Engineer: The target is a DUF5678 domain-containing protein from Candidatus Curtissbacteria, or possibly one domain of it: MVENARQRAMESFRQFEKDCDFRNAHLDEWHQEHGHQWVAVFQEELVATAGSKQKLYEELEVKGISKKEAVRAKLGVPRTIPH
The starting nanobody, numbered sequentially rather than by an antibody scheme, is: QVQLVETGGGLVQAGGSLRLSCATSGFDFSRRGMGWYRQAPGKERELVASIYRRGNTNYADSVKGRFTISRDNAKNTISLEMNSLKPDDTAVYYCNIVFSIGGKPDNWGQGTQVTVSS

The two are predicted to dock like this:
């Protein structure tokens, strides 16, 4: 029981890391398709897009996905990209 | 080509039960979150139950405790057990991937009609 809960927590952390990798691999593609929207990744899938962070969290809540378990990003916010 | 075939609908009296099934093909089912949607006349299609690749489930408040979603990755199917049915559950039921508003899928099945009489 406790050992199974610890194992699930470790698997959840590893899944979160895979979700970060999934996001990073698709950021440019999603920016071209969705512009400046917010996105969320859960279990290696794009599960939400929204025009604001608040609406993104509402969509995640409807889908039963904790914002702590979802990898989130705002598309099209360049750090080094020229005009 | 993506195919989605919903079955198991019908006419049932209030308080009754139904089990819907969805057969899928043409995509990597085991890697996708899947959902049951419903659309009543004059209303928008709404997600009522979802199940993700690791088995997490979620339900709309209106069906919590009455509906149970399950998946079988070996058969590429999802099911919806519907208990304690109410007239407000009357709708055409569809299965599809879980999607954001911006990622609406092109392909929908014909759906299966559920009609709950009082």

Analyst: Every structure and binding effect here is predicted by computation, not measured.

Engineer: Is N56K in CDR2, with S100T in CDR3, an upgrade?

Analyst: No, a predicted downgrade, so the starting design remains the template, our best so far. There, N56 hydrogen-bonds to target Q43 and S100 rests against target A48. Both replacements are bulkier and might crowd those spots, but the design has no reliable pose to check.

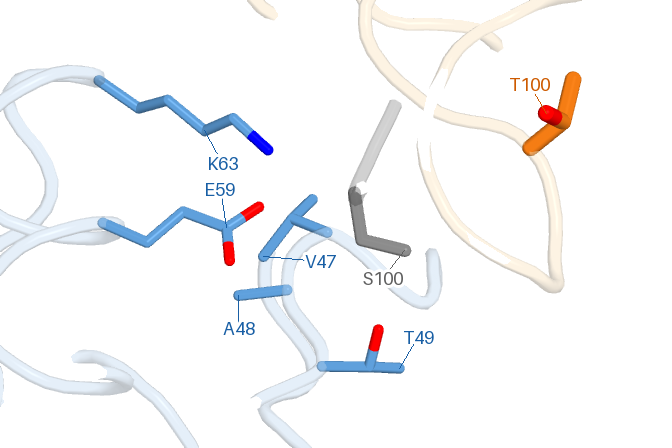
S100T on the template's pose near target V47, A48 and T49, with the old side chain gray, the new one orange and target residues blue. Throughout, dashed lines are the polar contacts of just the one model drawn; the text goes by what most predictions agree on, which may be fewer bonds.

Engineer: How does R54Y in CDR2, with G102T in CDR3, look for binding?

Analyst: Poor; predicted binding deteriorates. R54 lies against target E11 and Q43, and its backbone bonds to Q43, while G102 only grazes target H34 and T49. Tyrosine gives up a positive charge beside a glutamate, but the new placement is uncertain and either mutation could be responsible.

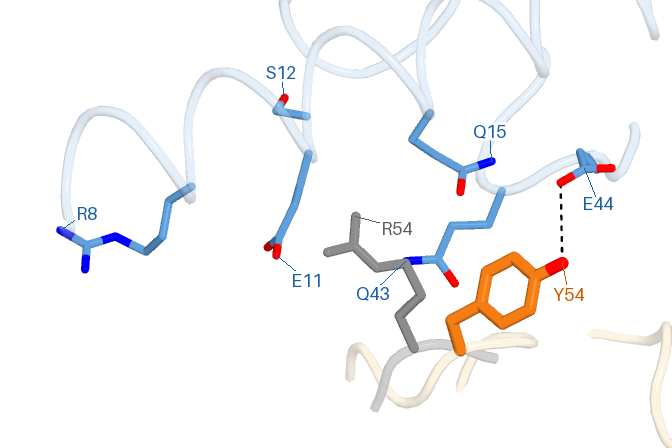
R54Y near target E11, Q15, Q43 and E44.

Engineer: Consider S50L and Y52R, both in CDR2. Do they raise, lower or preserve binding?

Analyst: They lower it in the prediction. S50 just brushes target K63. Y52 nestles against target F42 and I65 and hydrogen-bonds to the K63 backbone. No dependable pose emerges, but a charged arginine plausibly suits that hydrophobic patch less than a ring does.

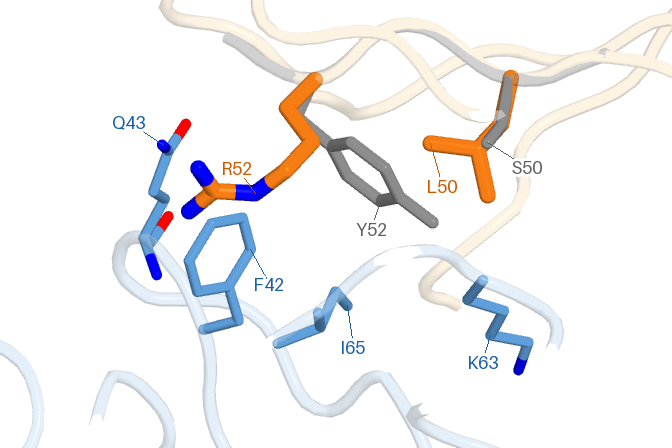
Y52R and S50L on the template's pose, near target F42, K63 and I65.

Engineer: I'm curious whether R54P alone leaves the target bound more firmly than the template does.

Analyst: No, less firmly, as modelled, and without a clear pose. Proline lacks arginine's reach toward target E11, has no backbone NH and constrains the loop, which may disturb the backbone bond to target Q43.

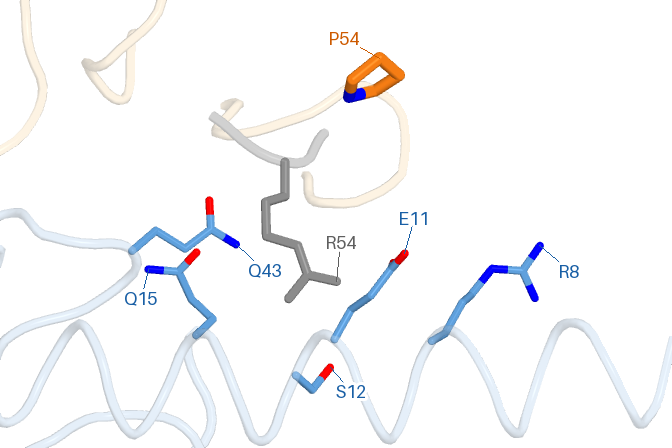
R54P on the template's pose, near target E11, Q15 and Q43.

Engineer: Is R54N an upgrade?

Analyst: No, a computed downgrade, with no trustworthy placement. Asparagine keeps an ordinary backbone, so proline's rigidity can't be the whole story. Every replacement so far removes arginine's length and charge, which suggests those matter beside target E11 and Q43.

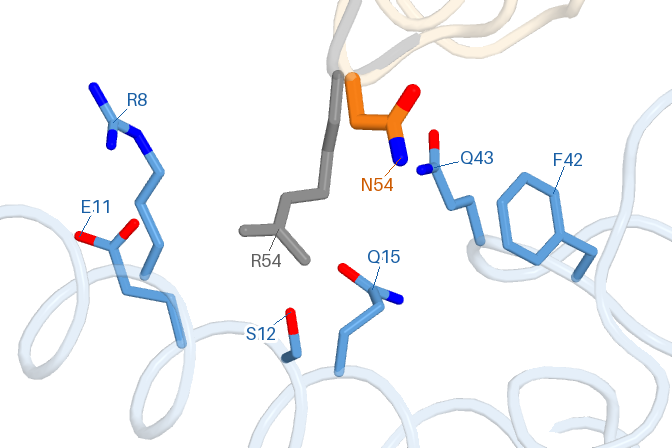
R54N on the template's pose, near target E11, Q15 and Q43.

Engineer: How does S100I look for binding?

Analyst: Poor; binding is expected to deteriorate, and the pose is unresolved. Serine sits against A48 on a target strand. Isoleucine, like threonine, branches right beside the backbone, so I infer that this spot prefers a small, unbranched residue.

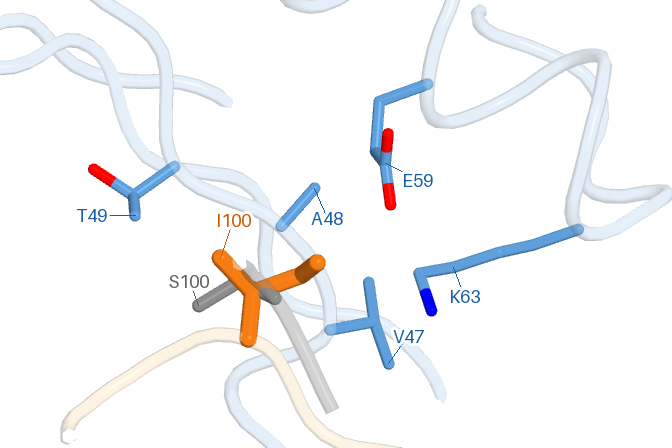
S100I near target V47, A48, T49, E59 and K63.

Engineer: Consider F99Y in CDR3. What does it do to binding?

Analyst: It lowers predicted binding, leaving no credible pose. F99 hydrogen-bonds to target K63 through its backbone, which tyrosine could also do. That contact doesn't explain why an added hydroxyl hurts.

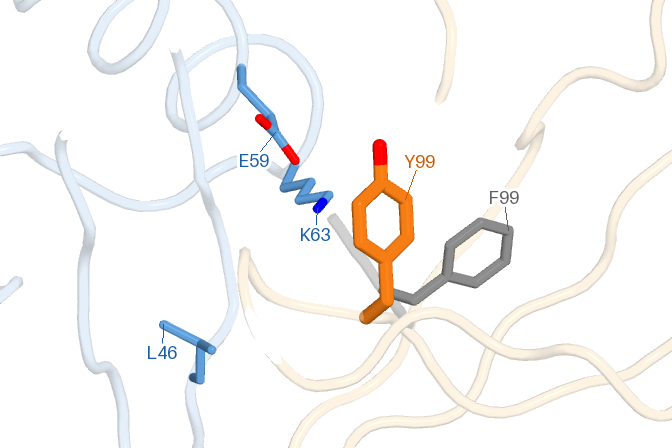
F99Y on the template's pose, near target L46, E59 and K63.

Engineer: Does R53N in CDR2, with S100T, hold the target more firmly?

Analyst: No, less firmly by prediction. R53 forms a salt bridge with target E44, leans on target Q43 and bonds to it through the backbone. Neutral asparagine can't form that bridge, and threonine adds a branch near target A48. The pose is uncertain, and the two effects can't be separated.

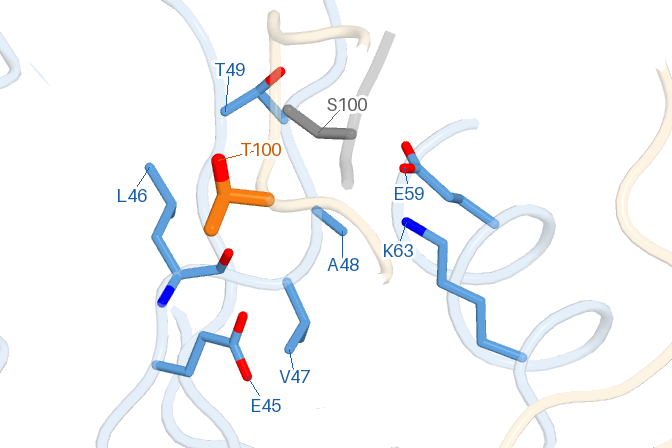
S100T on the template's pose, near target V47, A48 and T49.

Engineer: Is R53Y by itself an upgrade?

Analyst: No, a modelled downgrade with no settled pose. This isolates position 53: tyrosine offers bulk and a hydroxyl, but no charge for target E44. In this template, the salt bridge probably contributes.

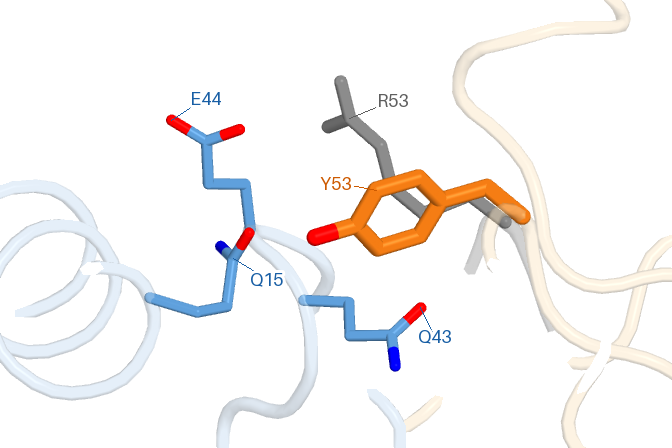
R53Y on the template's pose, near target Q15, Q43 and E44.

Engineer: How do Y52L and R53S look together?

Analyst: Poor; computed binding deteriorates. Leucine stays hydrophobic for target F42 and I65 but lacks the ring and hydroxyl, while serine can't form a salt bridge with target E44. Either might matter, and the binder's position is too doubtful to say which.

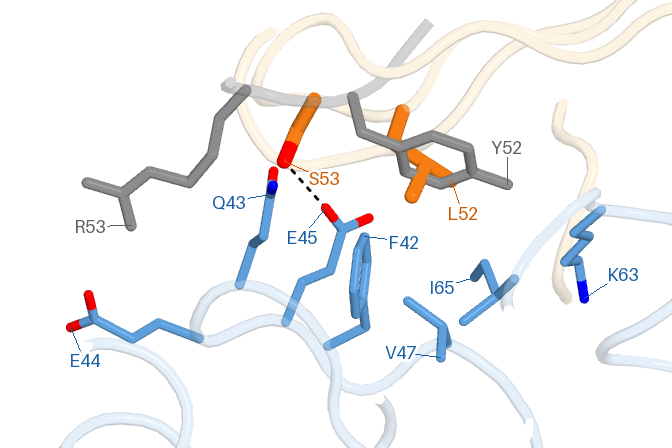
Y52L and R53S near target F42, E44, K63 and I65.

Engineer: Consider Y52F with F99A. Do they raise, lower or preserve binding?

Analyst: They raise predicted binding, and this design becomes the template. The pose shifts. F52 gives up tyrosine's hydrogen bond and the target F42 contact, lying instead against target E45, V47, K63 and I65. A99 trades a backbone bond to target K63 for a fit against target L46, V47 and A48. Removing its ring may let CDR3 approach that strand, though neither mutation is isolated.

Elsewhere, binder L47 in the framework meets target K63, R54 gains a salt bridge with target E44, and R53's backbone switches from target Q43 to E45. Binder R32 loses its salt bridge with target E45.

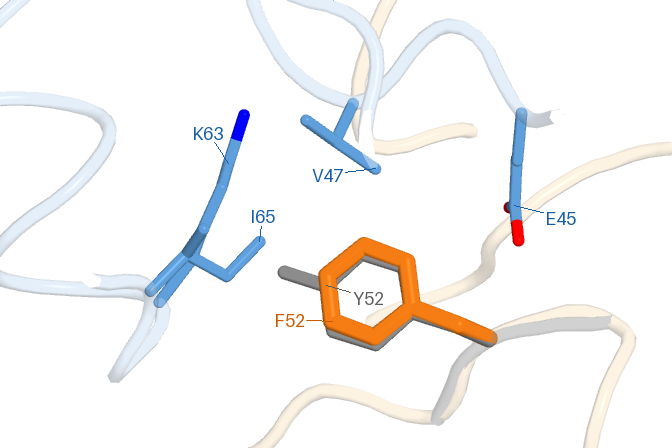
Y52F near target E45, V47, K63 and I65, with the old binder laid onto the new pose.

Engineer: Would R54M with N58P, both in CDR2, bind the target more firmly than this template?

Analyst: No, less firmly in the model, with no convincing pose. R54 now hydrogen-bonds to target Q15 and pairs with target E44, and methionine offers length without charge. N58 bonds to the target V62 backbone and touches target K63 and G64; proline can't donate that bond. Both losses are plausible causes.

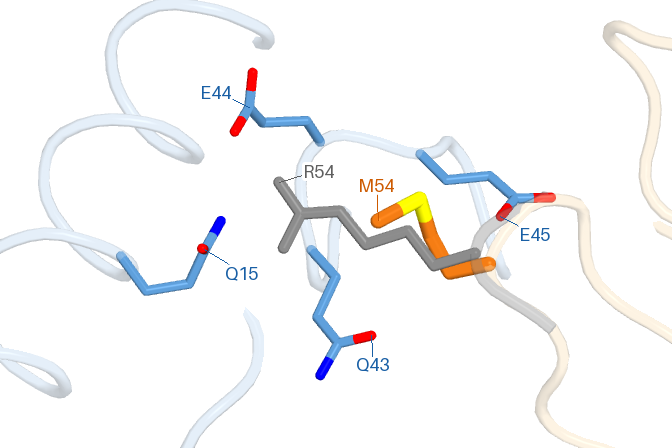
R54M near target Q15, Q43 and E44.

Engineer: Is N58H, with V98Y in CDR3, an upgrade?

Analyst: No, a large predicted downgrade. Both original residues lie against target K63, and V98 also bonds to it through the backbone. Two rings may overcrowd the end of that target helix, though there is no reliable pose to confirm it.

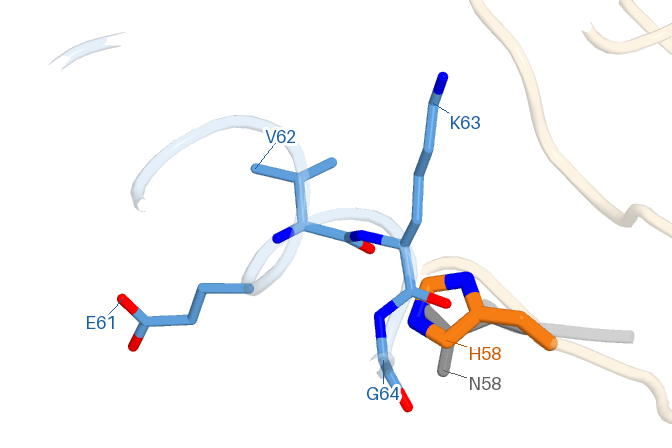
N58H near target V62, K63 and G64.

Engineer: How does F52M with R53H look for binding?

Analyst: Unremarkable, with predicted binding about unchanged, so the template stays. M52 keeps the contacts with target E45, V47 and K63 but loses I65. H53 drops arginine's bond to the target E44 backbone, keeps its own backbone bond to E45, and adds a hydrogen bond and close contact there. Gains and losses may cancel. R53 has no salt bridge in this template, which may make it easier to replace.

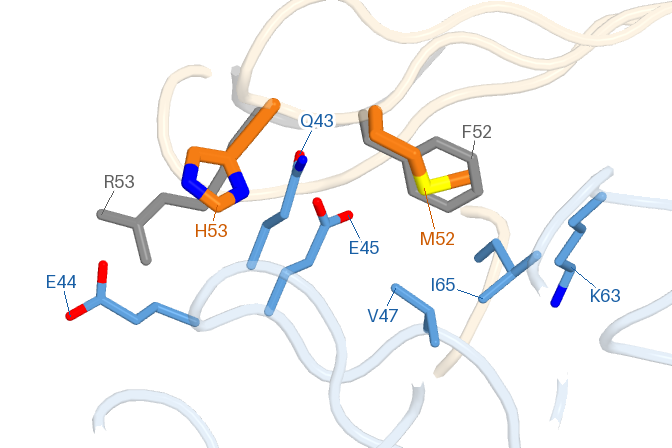
F52M and R53H near target E44, E45, V47, K63 and I65.

Engineer: Consider R53N, with I101P in CDR3. Which way does binding go?

Analyst: Sharply down in the prediction, with no dependable placement. I101 sits against target W30, H34 and L46, a largely hydrophobic patch. Proline would cover less of it and restrict the backbone, while asparagine may fall short of arginine's bond to the target E44 backbone. Their shares are unknown.

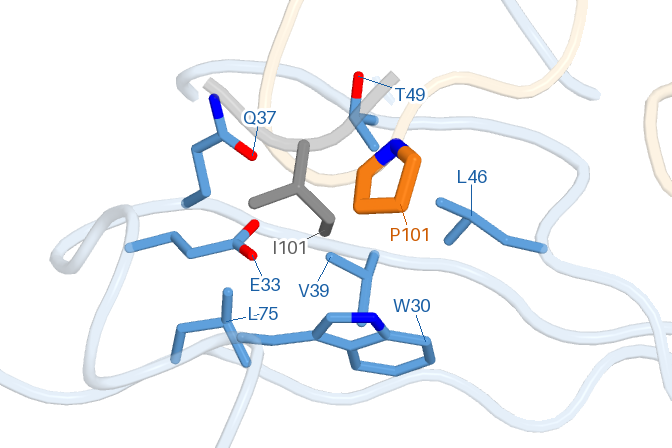
I101P on the template's pose, near target W30, L46 and T49.

Engineer: I'm curious whether F52M with G102H holds the target more firmly.

Analyst: No, less firmly, as computed, and the pose is unclear. G102 bonds to target Q37 through its backbone, and histidine's ring may fit badly there. F52M is tolerated alongside R53H, which casts suspicion on G102H, but H53 could be compensating for the methionine in that design.

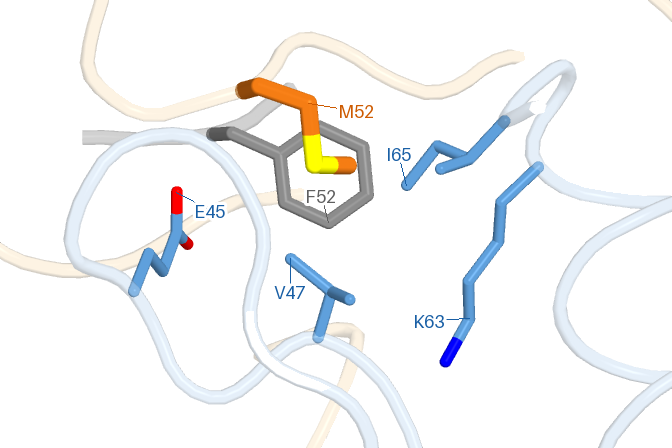
F52M near target E45, V47, K63 and I65.

Engineer: Is R53Y with S100T an upgrade on this template?

Analyst: No, an expected downgrade, without a firm pose. R53 bonds to target E44 and E45, and the S100 backbone now bonds to target T49. Tyrosine's bulk or threonine's branch could disturb those bonds. Both mutations also appear in weaker predictions on the starting design.

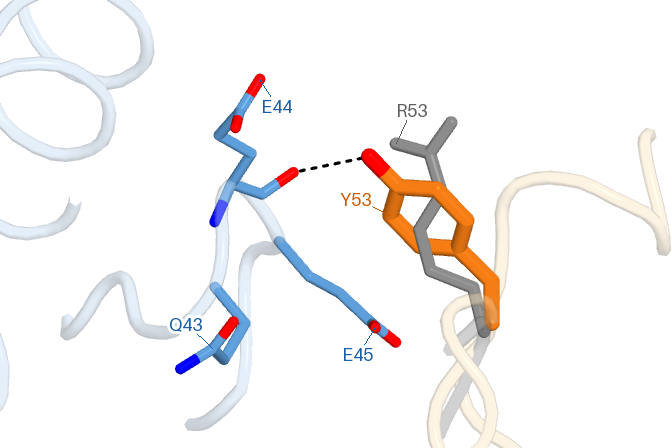
R53Y near target Q43, E44 and E45.

Engineer: How does N56A look for binding?

Analyst: Promising: predicted binding improves, making this the new template. N56 only skims target Q43 by now, whereas A56 tucks against target F42 and Q43 and bonds to Q43 through its backbone. The smaller side chain probably lets the loop settle closer. The pose shifts too: binder F52 leaves target E45, V47 and K63 for F42 and Q43, and binder R32 regains its salt bridge with target E45.

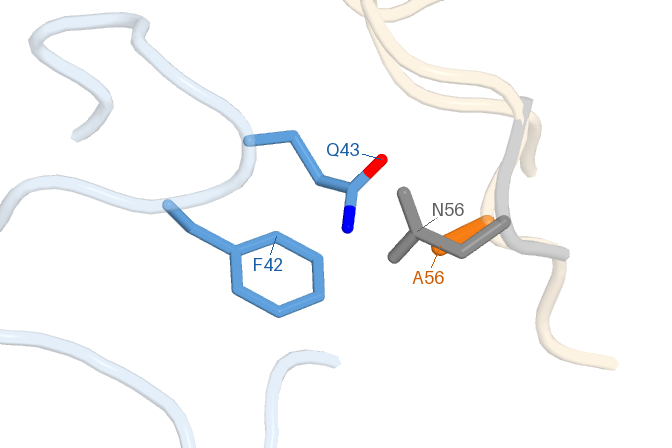
N56A near target F42 and Q43, with the old binder laid onto the new pose.

Engineer: Consider R31L in CDR1 with G102N. Do they raise, lower or preserve binding?

Analyst: They raise predicted binding greatly, and both are kept. L31, like the arginine, hardly reaches target E45. G102 only grazes target T49 in the template, but N102 hydrogen-bonds to target H34. Binder S100 gains backbone-to-backbone bonds with target V47 and T49, as in strand pairing, and N58 gains a bond to the target K63 backbone. Lost are R53's contact with target Q43, I101's with target V47, and S100's backbone bond to target K63.

Asparagine's compact amide may anchor CDR3 in a way threonine or histidine doesn't. Still, every mutation at 102 comes with a partner, and R31L could contribute.

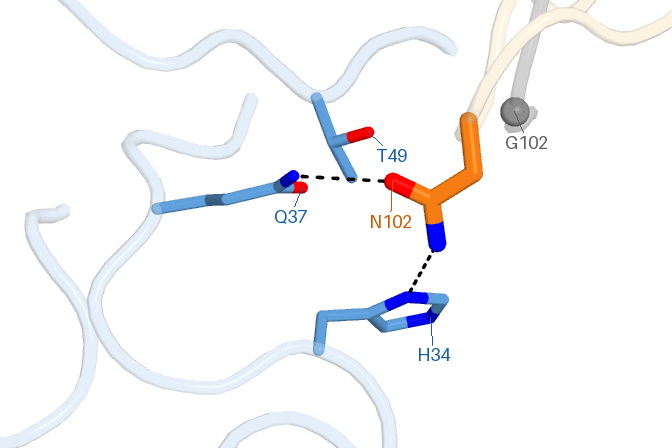
G102N near target H34, Q37 and T49.

Engineer: Which design is best overall?

Analyst: That one, carrying R31L, Y52F, N56A, F99A and G102N. It is predicted to bind far better than the start, with a confidently modelled interface: QVQLVETGGGLVQAGGSLRLSCATSGFDFSLRGMGWYRQAPGKERELVASIFRRGATNYADSVKGRFTISRDNAKNTISLEMNSLKPDDTAVYYCNIVASINGKPDNWGQGTQVTVSS

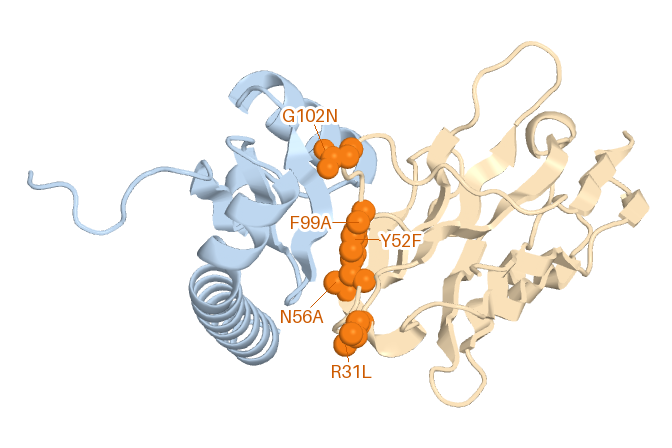
The whole final complex, target pale blue and binder pale orange, with side chains that differ from the start as orange spheres.

Engineer: What does this target want from a binder?

Analyst: The predictions favor CDR2 fitted closely around target F42, Q43 and E44. That means a hydrophobic residue at binder position 52, with phenylalanine reaching target F42 and I65, and arginine at 54 to pair with target E44. A small alanine at 56 joins R54 and G55 in bonding to target Q43 through the backbone. Position 53 favors arginine, though histidine is tolerated alongside M52. Binder N58, V98 and L47 gather around target K63, and the binder G33 backbone bonds to target E45.

In CDR3, they favor small residues along the target strand: alanine at 99 against target V47, and serine at 100, whose backbone pairs with target V47 and T49 and which also bonds to target E59 and K63. Isoleucine at 101 covers target L46 and T49, and asparagine at 102 reaches target H34.

Single mutations argue against losing R54, placing tyrosine at 53 or 99, or placing isoleucine at 100. Paired mutations argue more tentatively against threonine at 100, a charge at 52, proline at 58 or 101, and rings crowding target K63.